The target is the head-tail joining protein from Sphingobium.

Target sequence: MGLPTAGLATIHRTMADPIIYTGAGVAEKPITGIHSDVPADTFTGAGATARHVSFEIQYVDLPGTPAKGDLIVHSTGRWAVIDRGKDDSVGAWILSVAAA

Starting binder sequence: GRDYYIELPLGRPHFEVKDEDGKVVLAVYEMLSQSDKAPYVNIYRDLKTGELTFKAVNPENMSPSDRKQLEKLKESPEAQKVFRDSLDFVDRLN

This is the structural model for those sequences.
């Protein structure tokens, strides 16, 4: 448990970007989050693919629970939370977003 | 010894150590579904020098953020130590 778990925090800090979060008990709080922008799990013959955008945010950076409609400002734009997941092994919320 | 490598999805601080046959020998994250088109990185250790090589998979699907993250991982001695320690840990177990 120790070595791999401790290393995850280091990797998180290396990958994370500055963001501004509103929701979960805060307004316009500067924190960090890992931005992900990947093709959605779709199969199309034309090559068109929906994009799945998410942010991974450490539990300790937010006093409350993220909810649908929370706002994230990132260098790529303004984003609204549309779905919430979590990963307890890293201690992080995994928030799916759409353009706000 | 055996040759192991790391598979790391971009956009997440999670990774797996795999053996030469692609079998997971260490997982440090909760299993999550990923698109077969998702970009990720394979990290290999040179057995003689210990140098790490980063090989992107599905690079055509990498966002600018993915590329920035890959560059940051490649340039971070702290991240490189995590990868080497994970590979060394697996070596000691096997």
């Amino acid at each position: 448990m120790g070595l791999p778990t401790a290393g995850l925090a280091t990797i998180h800090r290396t990958m994370a970007d500055p963001i501004i979060y509103t929701g979960a008990g805060v307004a316009e709080k500067p924190i960090t989050g890992i931005h992900s922008d990947v093709p959605a799990d779709t199969f199309t013959g034309a090559g068109a693919t929906a994009r799945h955008v998410s942010f991974e945010i450490q539990y300790v950076d937010l006093p409350g629970t993220p909810a649908k409609g929370d706002l994230i400002v990132h260098s790529t734009g303004r984003w609204a939370v549309i779905d919430r997941g979590k990963d307890d092994s890293v201690g992080a919320w995994i928030l799916s977003v759409a353009a706000a | 010894g055996r040759d192991y490598y790391i598979e790391l999805p971009l956009g997440r601080p999670h990774f797996e150590v795999k053996d030469e046959d692609g079998k997971v020998v260490l997982a440090v994250y909760e299993m999550l579904s990923q698109s077969d088109k998702a970009p990720y990185v394979n990290i290999y250790r040179d057995l003689k020098t210990g140098e790490l090589t980063f090989k992107a998979v599905n690079p055509e699907n990498m966002s600018p953020s993915d590329r920035k993250q890959l560059e940051k991982l490649k340039e971070s001695p702290e991240a490189q130590k995590v990868f080497r320690d994970s590979l060394d840990f697996v070596d000691r177990l096997n």

All structures and outcomes here are computed predictions, plausible but not confirmed by measurement.

What happens when the starting binder, our first reference, has its glutamine 34 changed to glycine? The prediction is essentially unchanged, and the reference stays. Neither residue at this loop position keeps a steady contact with the target. Binder His14 loses its hydrogen bond to target Asp87, at no evident cost.

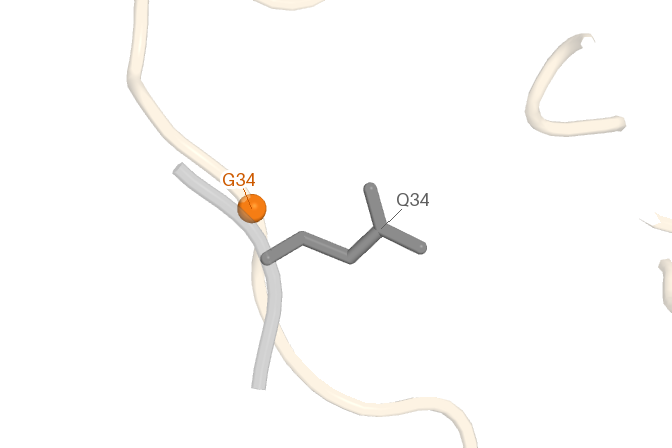
Binder glutamine 34 to glycine, with the old side chain in gray and the replacement in orange; target residues, blue in close-ups, are too distant to appear here. Dashes in these pictures mark polar contacts in a single prediction; the discussion ignores those that don't recur across predictions.

How does the binder respond to changing valine 28 to phenylalanine? The result is a predicted gain, and this candidate becomes the reference. Both side chains rest against target Pro4 and Leu8, and the larger aromatic ring may cover that nonpolar patch more fully. Elsewhere, binder Phe89 picks up a contact with target Met1, while binder Leu26 loses its contact with target Pro4.

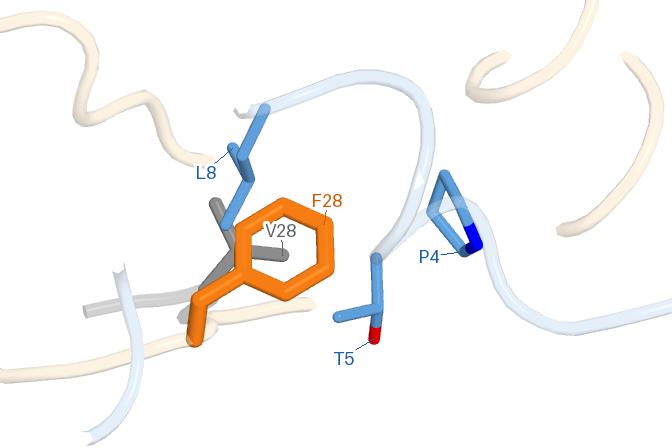
Binder valine 28 to phenylalanine, beside target Pro4, Thr5 and Leu8.

What about changing the binder's tyrosine 29 to glycine? This replacement is computed to be neutral and is not kept. Tyr29 only grazes target Asp87 and Ser89, so removing its ring gives up little. Glycine lies loosely near those residues and target Leu8 and Val90. Binder Glu30 also comes close to target Asp87, bringing negative charges together.

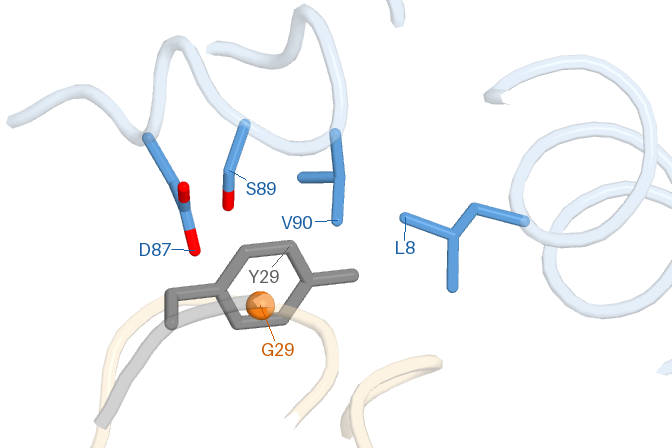
Binder tyrosine 29 to glycine, with target Leu8, Asp87, Ser89 and Val90.

In the binder's first helix, what is the effect of serine 65 to histidine? It brings a large predicted loss, so serine stays. Ser65 sits against target His35 and forms a hydrogen bond to it. Histidine touches target His35 and Asp17 but lacks that bond, and binder Phe89 loses contact with target Leu3. The small hydroxyl group probably fits a spacing that the bulkier ring cannot match.

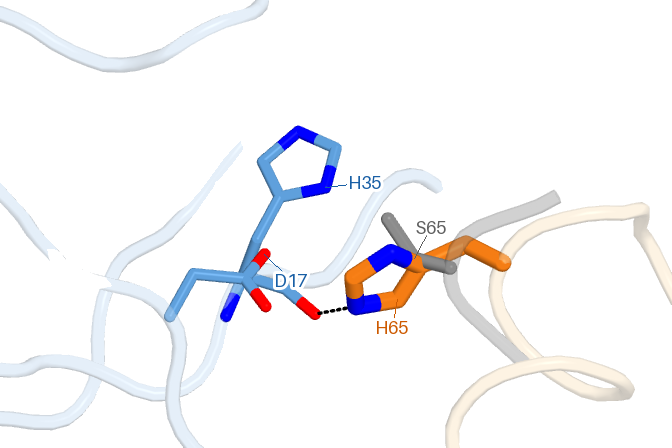
Binder serine 65 to histidine, next to target Asp17 and His35.

How does a candidate with tyrosine 29 changed to serine compare? It comes out about level with the reference, which is retained. Where tyrosine only brushes target Asp87 and Ser89, binder Ser29 makes a hydrogen bond to Ser89. Such a bond may add little if it merely replaces bonds that both partners could make with water.

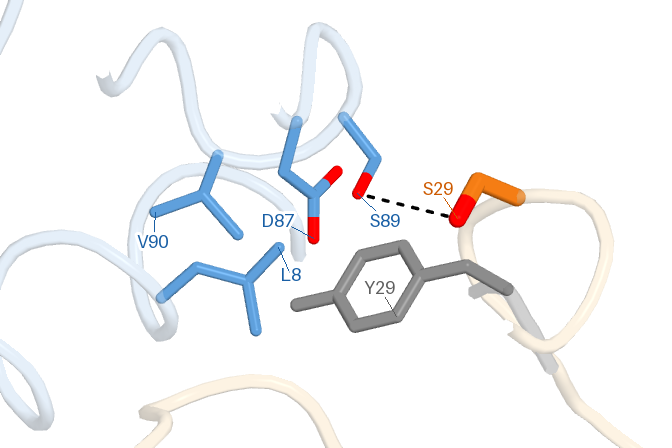
Binder tyrosine 29 to serine, with target Leu8, Asp87, Ser89 and Val90.

What follows from changing the binder's glutamine 69 to arginine? The replacement is computed to be strongly unfavorable and is dropped. Gln69 lies against target Met15 and hydrogen-bonds to the backbone of target His35. Arginine keeps both interactions and reaches target Ile34, while binder Arg12 gains contact with target Glu56. However, binder Ser65 no longer nestles against target His35, and binder Phe89 leaves target Leu3. A longer, charged side chain may be hard to accommodate beside methionine and isoleucine without disturbing its neighbors.

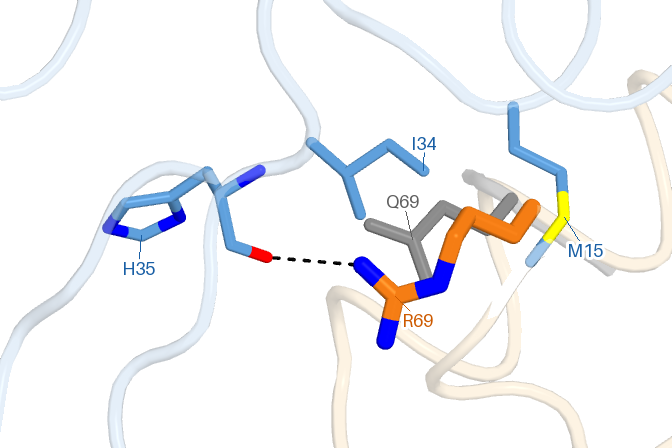
Binder glutamine 69 to arginine, among target Met15, Ile34 and His35.

Where does tyrosine 29 to valine leave the binder? The prediction hardly moves, and the reference stands. The short, branched valine has the same faint contact with target Asp87 and Ser89 as tyrosine, which suggests that neither side chain contributes much to the interface.

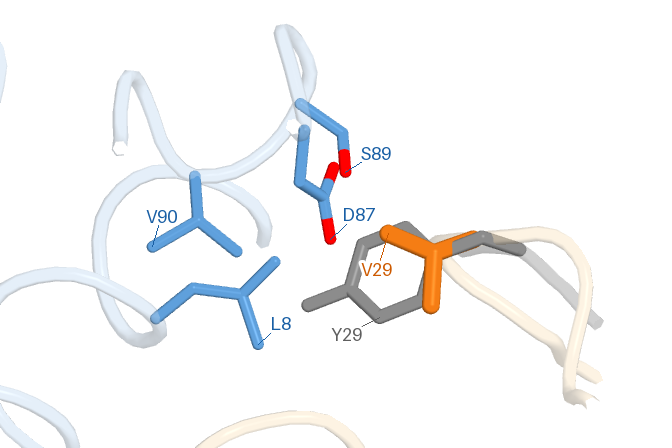
Binder tyrosine 29 to valine, with target Leu8, Asp87, Ser89 and Val90.

What does changing proline 13 to serine do in this binder? It is computed to be favorable, and the new reference carries Ser13 along with Phe28. Proline fits against target Ile11, His12, Ile34 and Glu56. Serine stays against Ile11 and His12, and now hydrogen-bonds to Glu56 through both its side chain and its backbone. Proline has neither a hydroxyl nor a backbone NH to offer a carboxylate, so these bonds are a likely source of the gain.

Other contacts shift too. Binder Leu8 meets target Met15, and binder Arg12 bonds to target Ser54 and leans on target Ile94. Binder Lys72 gives up a hydrogen bond to the backbone of target Ala16 and a salt bridge with target Asp17.

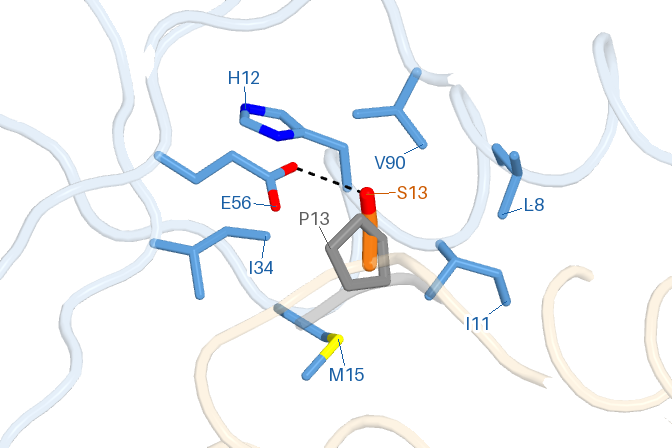
Binder proline 13 to serine, with surrounding target residues including Ile11, His12, Ile34 and Glu56.

What comes of reversing a binder charge, glutamate 30 to lysine? There is no appreciable predicted change, and glutamate is kept. Neither side chain holds a steady contact with the target, which may be why the sign of the charge matters so little. Neighboring binder Tyr29 settles against target Ser89 without apparent benefit.

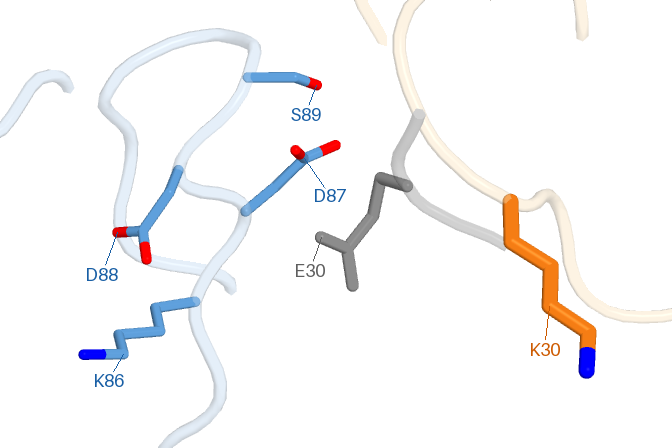
Binder glutamate 30 to lysine, with target Lys86, Asp87, Asp88 and Ser89.

Suppose the binder's phenylalanine 28 is changed back to valine: how does it fare? The candidate is computed to be about equal to the reference, so Phe28 stays. Phenylalanine here rests on target Leu8, whereas valine only skims target Leu8 and Ser89. The ring's earlier advantage does not show now that Ser13 is present. In this reference it also lacks its earlier contact with target Pro4, so its value may depend on how the rest of the binder sits.

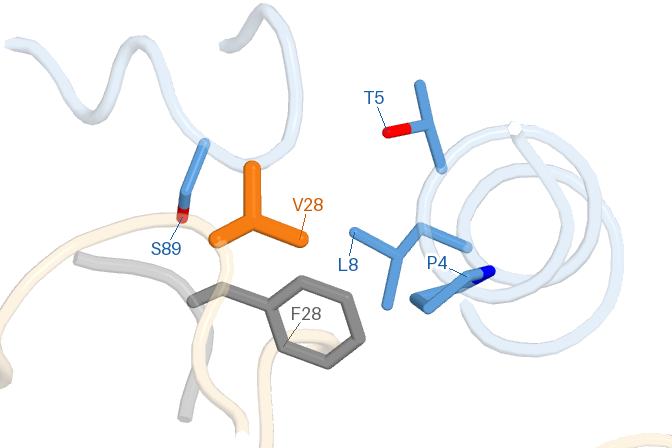
Binder phenylalanine 28 to valine, near target Pro4, Thr5, Leu8 and Ser89.

In the binder's second helix, how does glutamate 78 to tyrosine turn out? The predicted effect is negligible, and the replacement is set aside. Both residues make only glancing contact with target Thr10, so this position seems too peripheral for an aromatic ring to help.

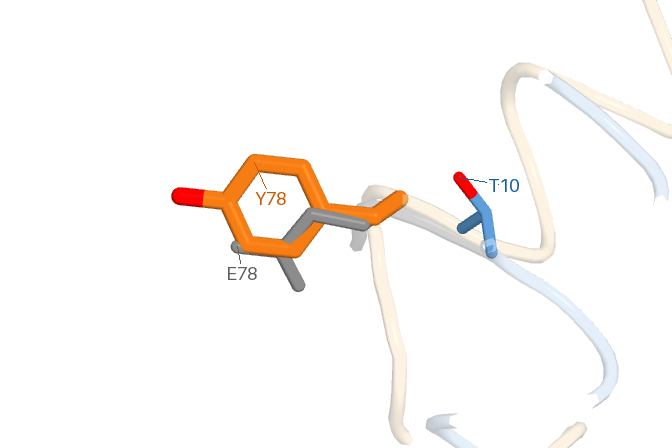
Binder glutamate 78 to tyrosine, near target Thr10.

What if the binder's glutamine 69 is changed to phenylalanine? A large predicted loss follows, and the reference keeps glutamine. The ring presses against target Met15, Ile34 and His35 but cannot make the hydrogen bond to the His35 backbone. Binder Leu8 and Leu73 lose contact with target Met15 and Thr14, respectively, and binder Arg12 loses its bond to target Ser54. New contacts from binder Asn61 to target Pro39 and binder Lys72 to target Asp17 do not compensate. Since arginine keeps the backbone bond and also fares badly, glutamine's size and neutral polarity probably matter together.

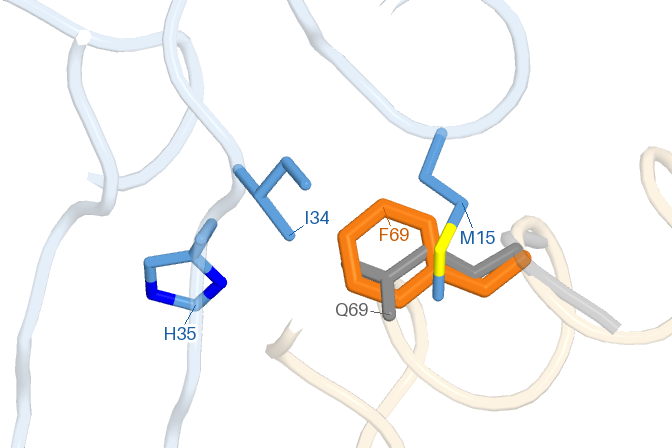
Binder glutamine 69 to phenylalanine, among target Met15, Ile34 and His35.

How does the binder take an added methyl group, glycine 11 to alanine? This is computed to be unfavorable, and glycine stays. Gly11 lies lightly alongside target Met15, Ile34, His35 and Ser36, while alanine makes firmer contact with Ser36. Binder Ser35 gains contact with target Thr42, and binder Lys72 pairs with target Asp17. Yet binder Leu8 parts from target Met15, and the bond from binder Arg12 to target Ser54 disappears. Even a methyl group may be enough to displace this loop.

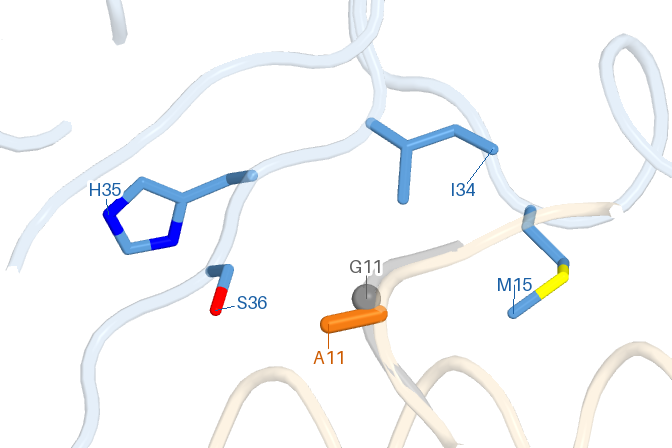
Binder glycine 11 to alanine, beside target Met15, Ile34, His35 and Ser36.

And what is the outcome of glycine 11 to isoleucine? The predicted loss is large, and the reference is unchanged. Binder Ile11 also leans on target Ser36, and binder Arg12 again loses its bond to target Ser54. Binder Lys72 gains interactions with target Ala16 and Asp17, and binder Ala79 meets target Thr14, so the contacts alone do not explain the size of the loss. Isoleucine branches close to the backbone and may resist a loop shape that glycine adopts easily.

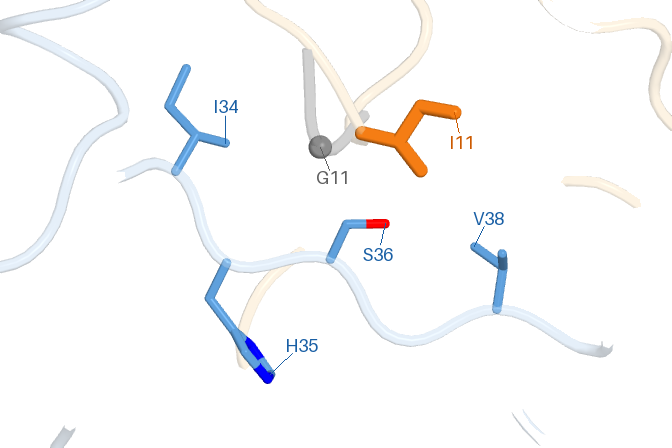
Binder glycine 11 to isoleucine, beside target Ile34, His35, Ser36 and Val38.

What does tyrosine 29 to glycine do in the current reference? Here it yields a predicted gain and is carried forward. Both residues merely brush target Ser89, and the contact changes lie elsewhere. Binder Phe28 reaches target Thr5, binder Asn61 meets target Pro39, and binder Lys72 forms a salt bridge with target Asp17. Glycine may let the loop and its neighboring ring settle more closely. The same replacement is neutral with Pro13 in the binder, so any such benefit appears to depend on Ser13.

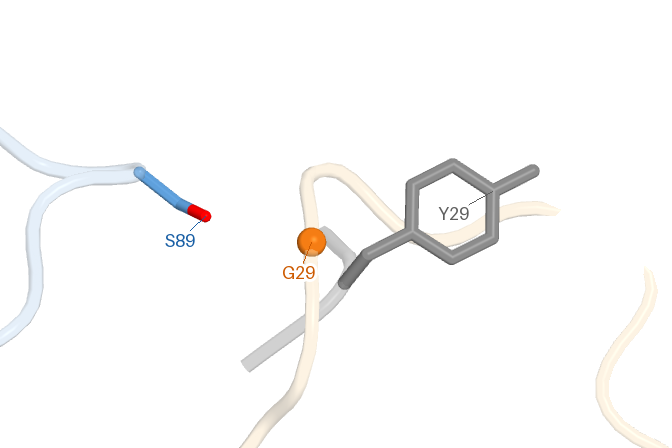
Binder tyrosine 29 to glycine, near target Ser89.

How does a candidate with glycine 11 changed to phenylalanine compare? It shows a predicted loss and is not adopted. The ring rests on target Ser36, in place of glycine's light contacts with target Met15, Ile34, His35, Ser36 and Glu56. Those contacts offer no clear explanation. Bulk alone seems insufficient too, since the smaller isoleucine costs more against its own reference. A need for glycine's backbone freedom would fit all three replacements.

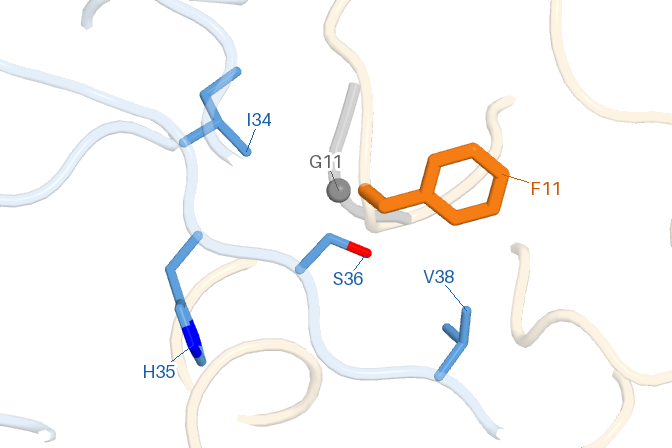
Binder glycine 11 to phenylalanine, beside target Ile34, His35, Ser36 and Val38.

The best design of the series combines proline 13 to serine, valine 28 to phenylalanine and tyrosine 29 to glycine. It shows a large predicted gain over the starting binder, and its interface is modelled with confidence.

Final binder sequence: GRDYYIELPLGRSHFEVKDEDGKVVLAFGEMLSQSDKAPYVNIYRDLKTGELTFKAVNPENMSPSDRKQLEKLKESPEAQKVFRDSLDFVDRLN

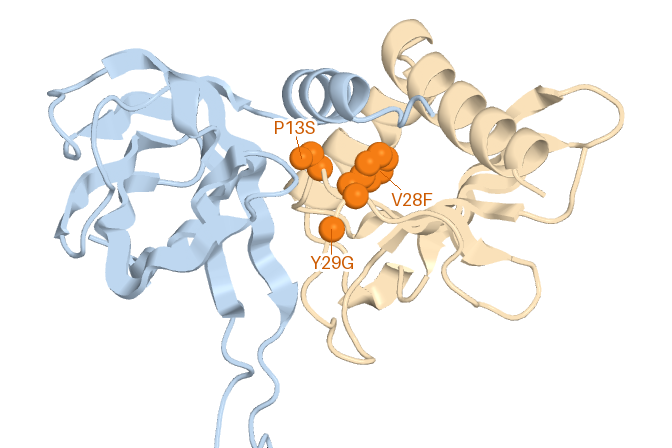
The whole final complex, with the target in pale blue, the binder in pale orange and the side chains that differ from the start as orange spheres.

What, then, does this target want from a binder? The predictions favor a design that covers the target's N-terminal region with nonpolar side chains. Binder Phe15 and Phe28 lie on target Leu8, binder Leu73, Val82 and Phe83 gather around target Ile11, binder Leu8 meets target Met15, and binder Phe89 covers target Gly2 and Leu3. Of these binder positions only 28 is varied, and phenylalanine there matches or exceeds valine depending on context.

Around that surface, the predictions favor compact, neutral hydrogen-bonding residues: binder Ser13 for target Glu56, binder Ser65 for target His35, and binder Gln69 for the His35 backbone. The modelled interface also pairs binder His14 with target Asp87, and binder Lys68 and Lys72 with target Asp17, although no replacement tests these directly. Glycine is preferred at binder position 11 and, alongside Ser13, at position 29.

The replacements to avoid in the binder, by these predictions, are a side chain at position 11, histidine at 65, and arginine or phenylalanine at 69, even though each makes new contacts. Those tried at binder positions 30, 34 and 78, which scarcely engage the target, make little computed difference.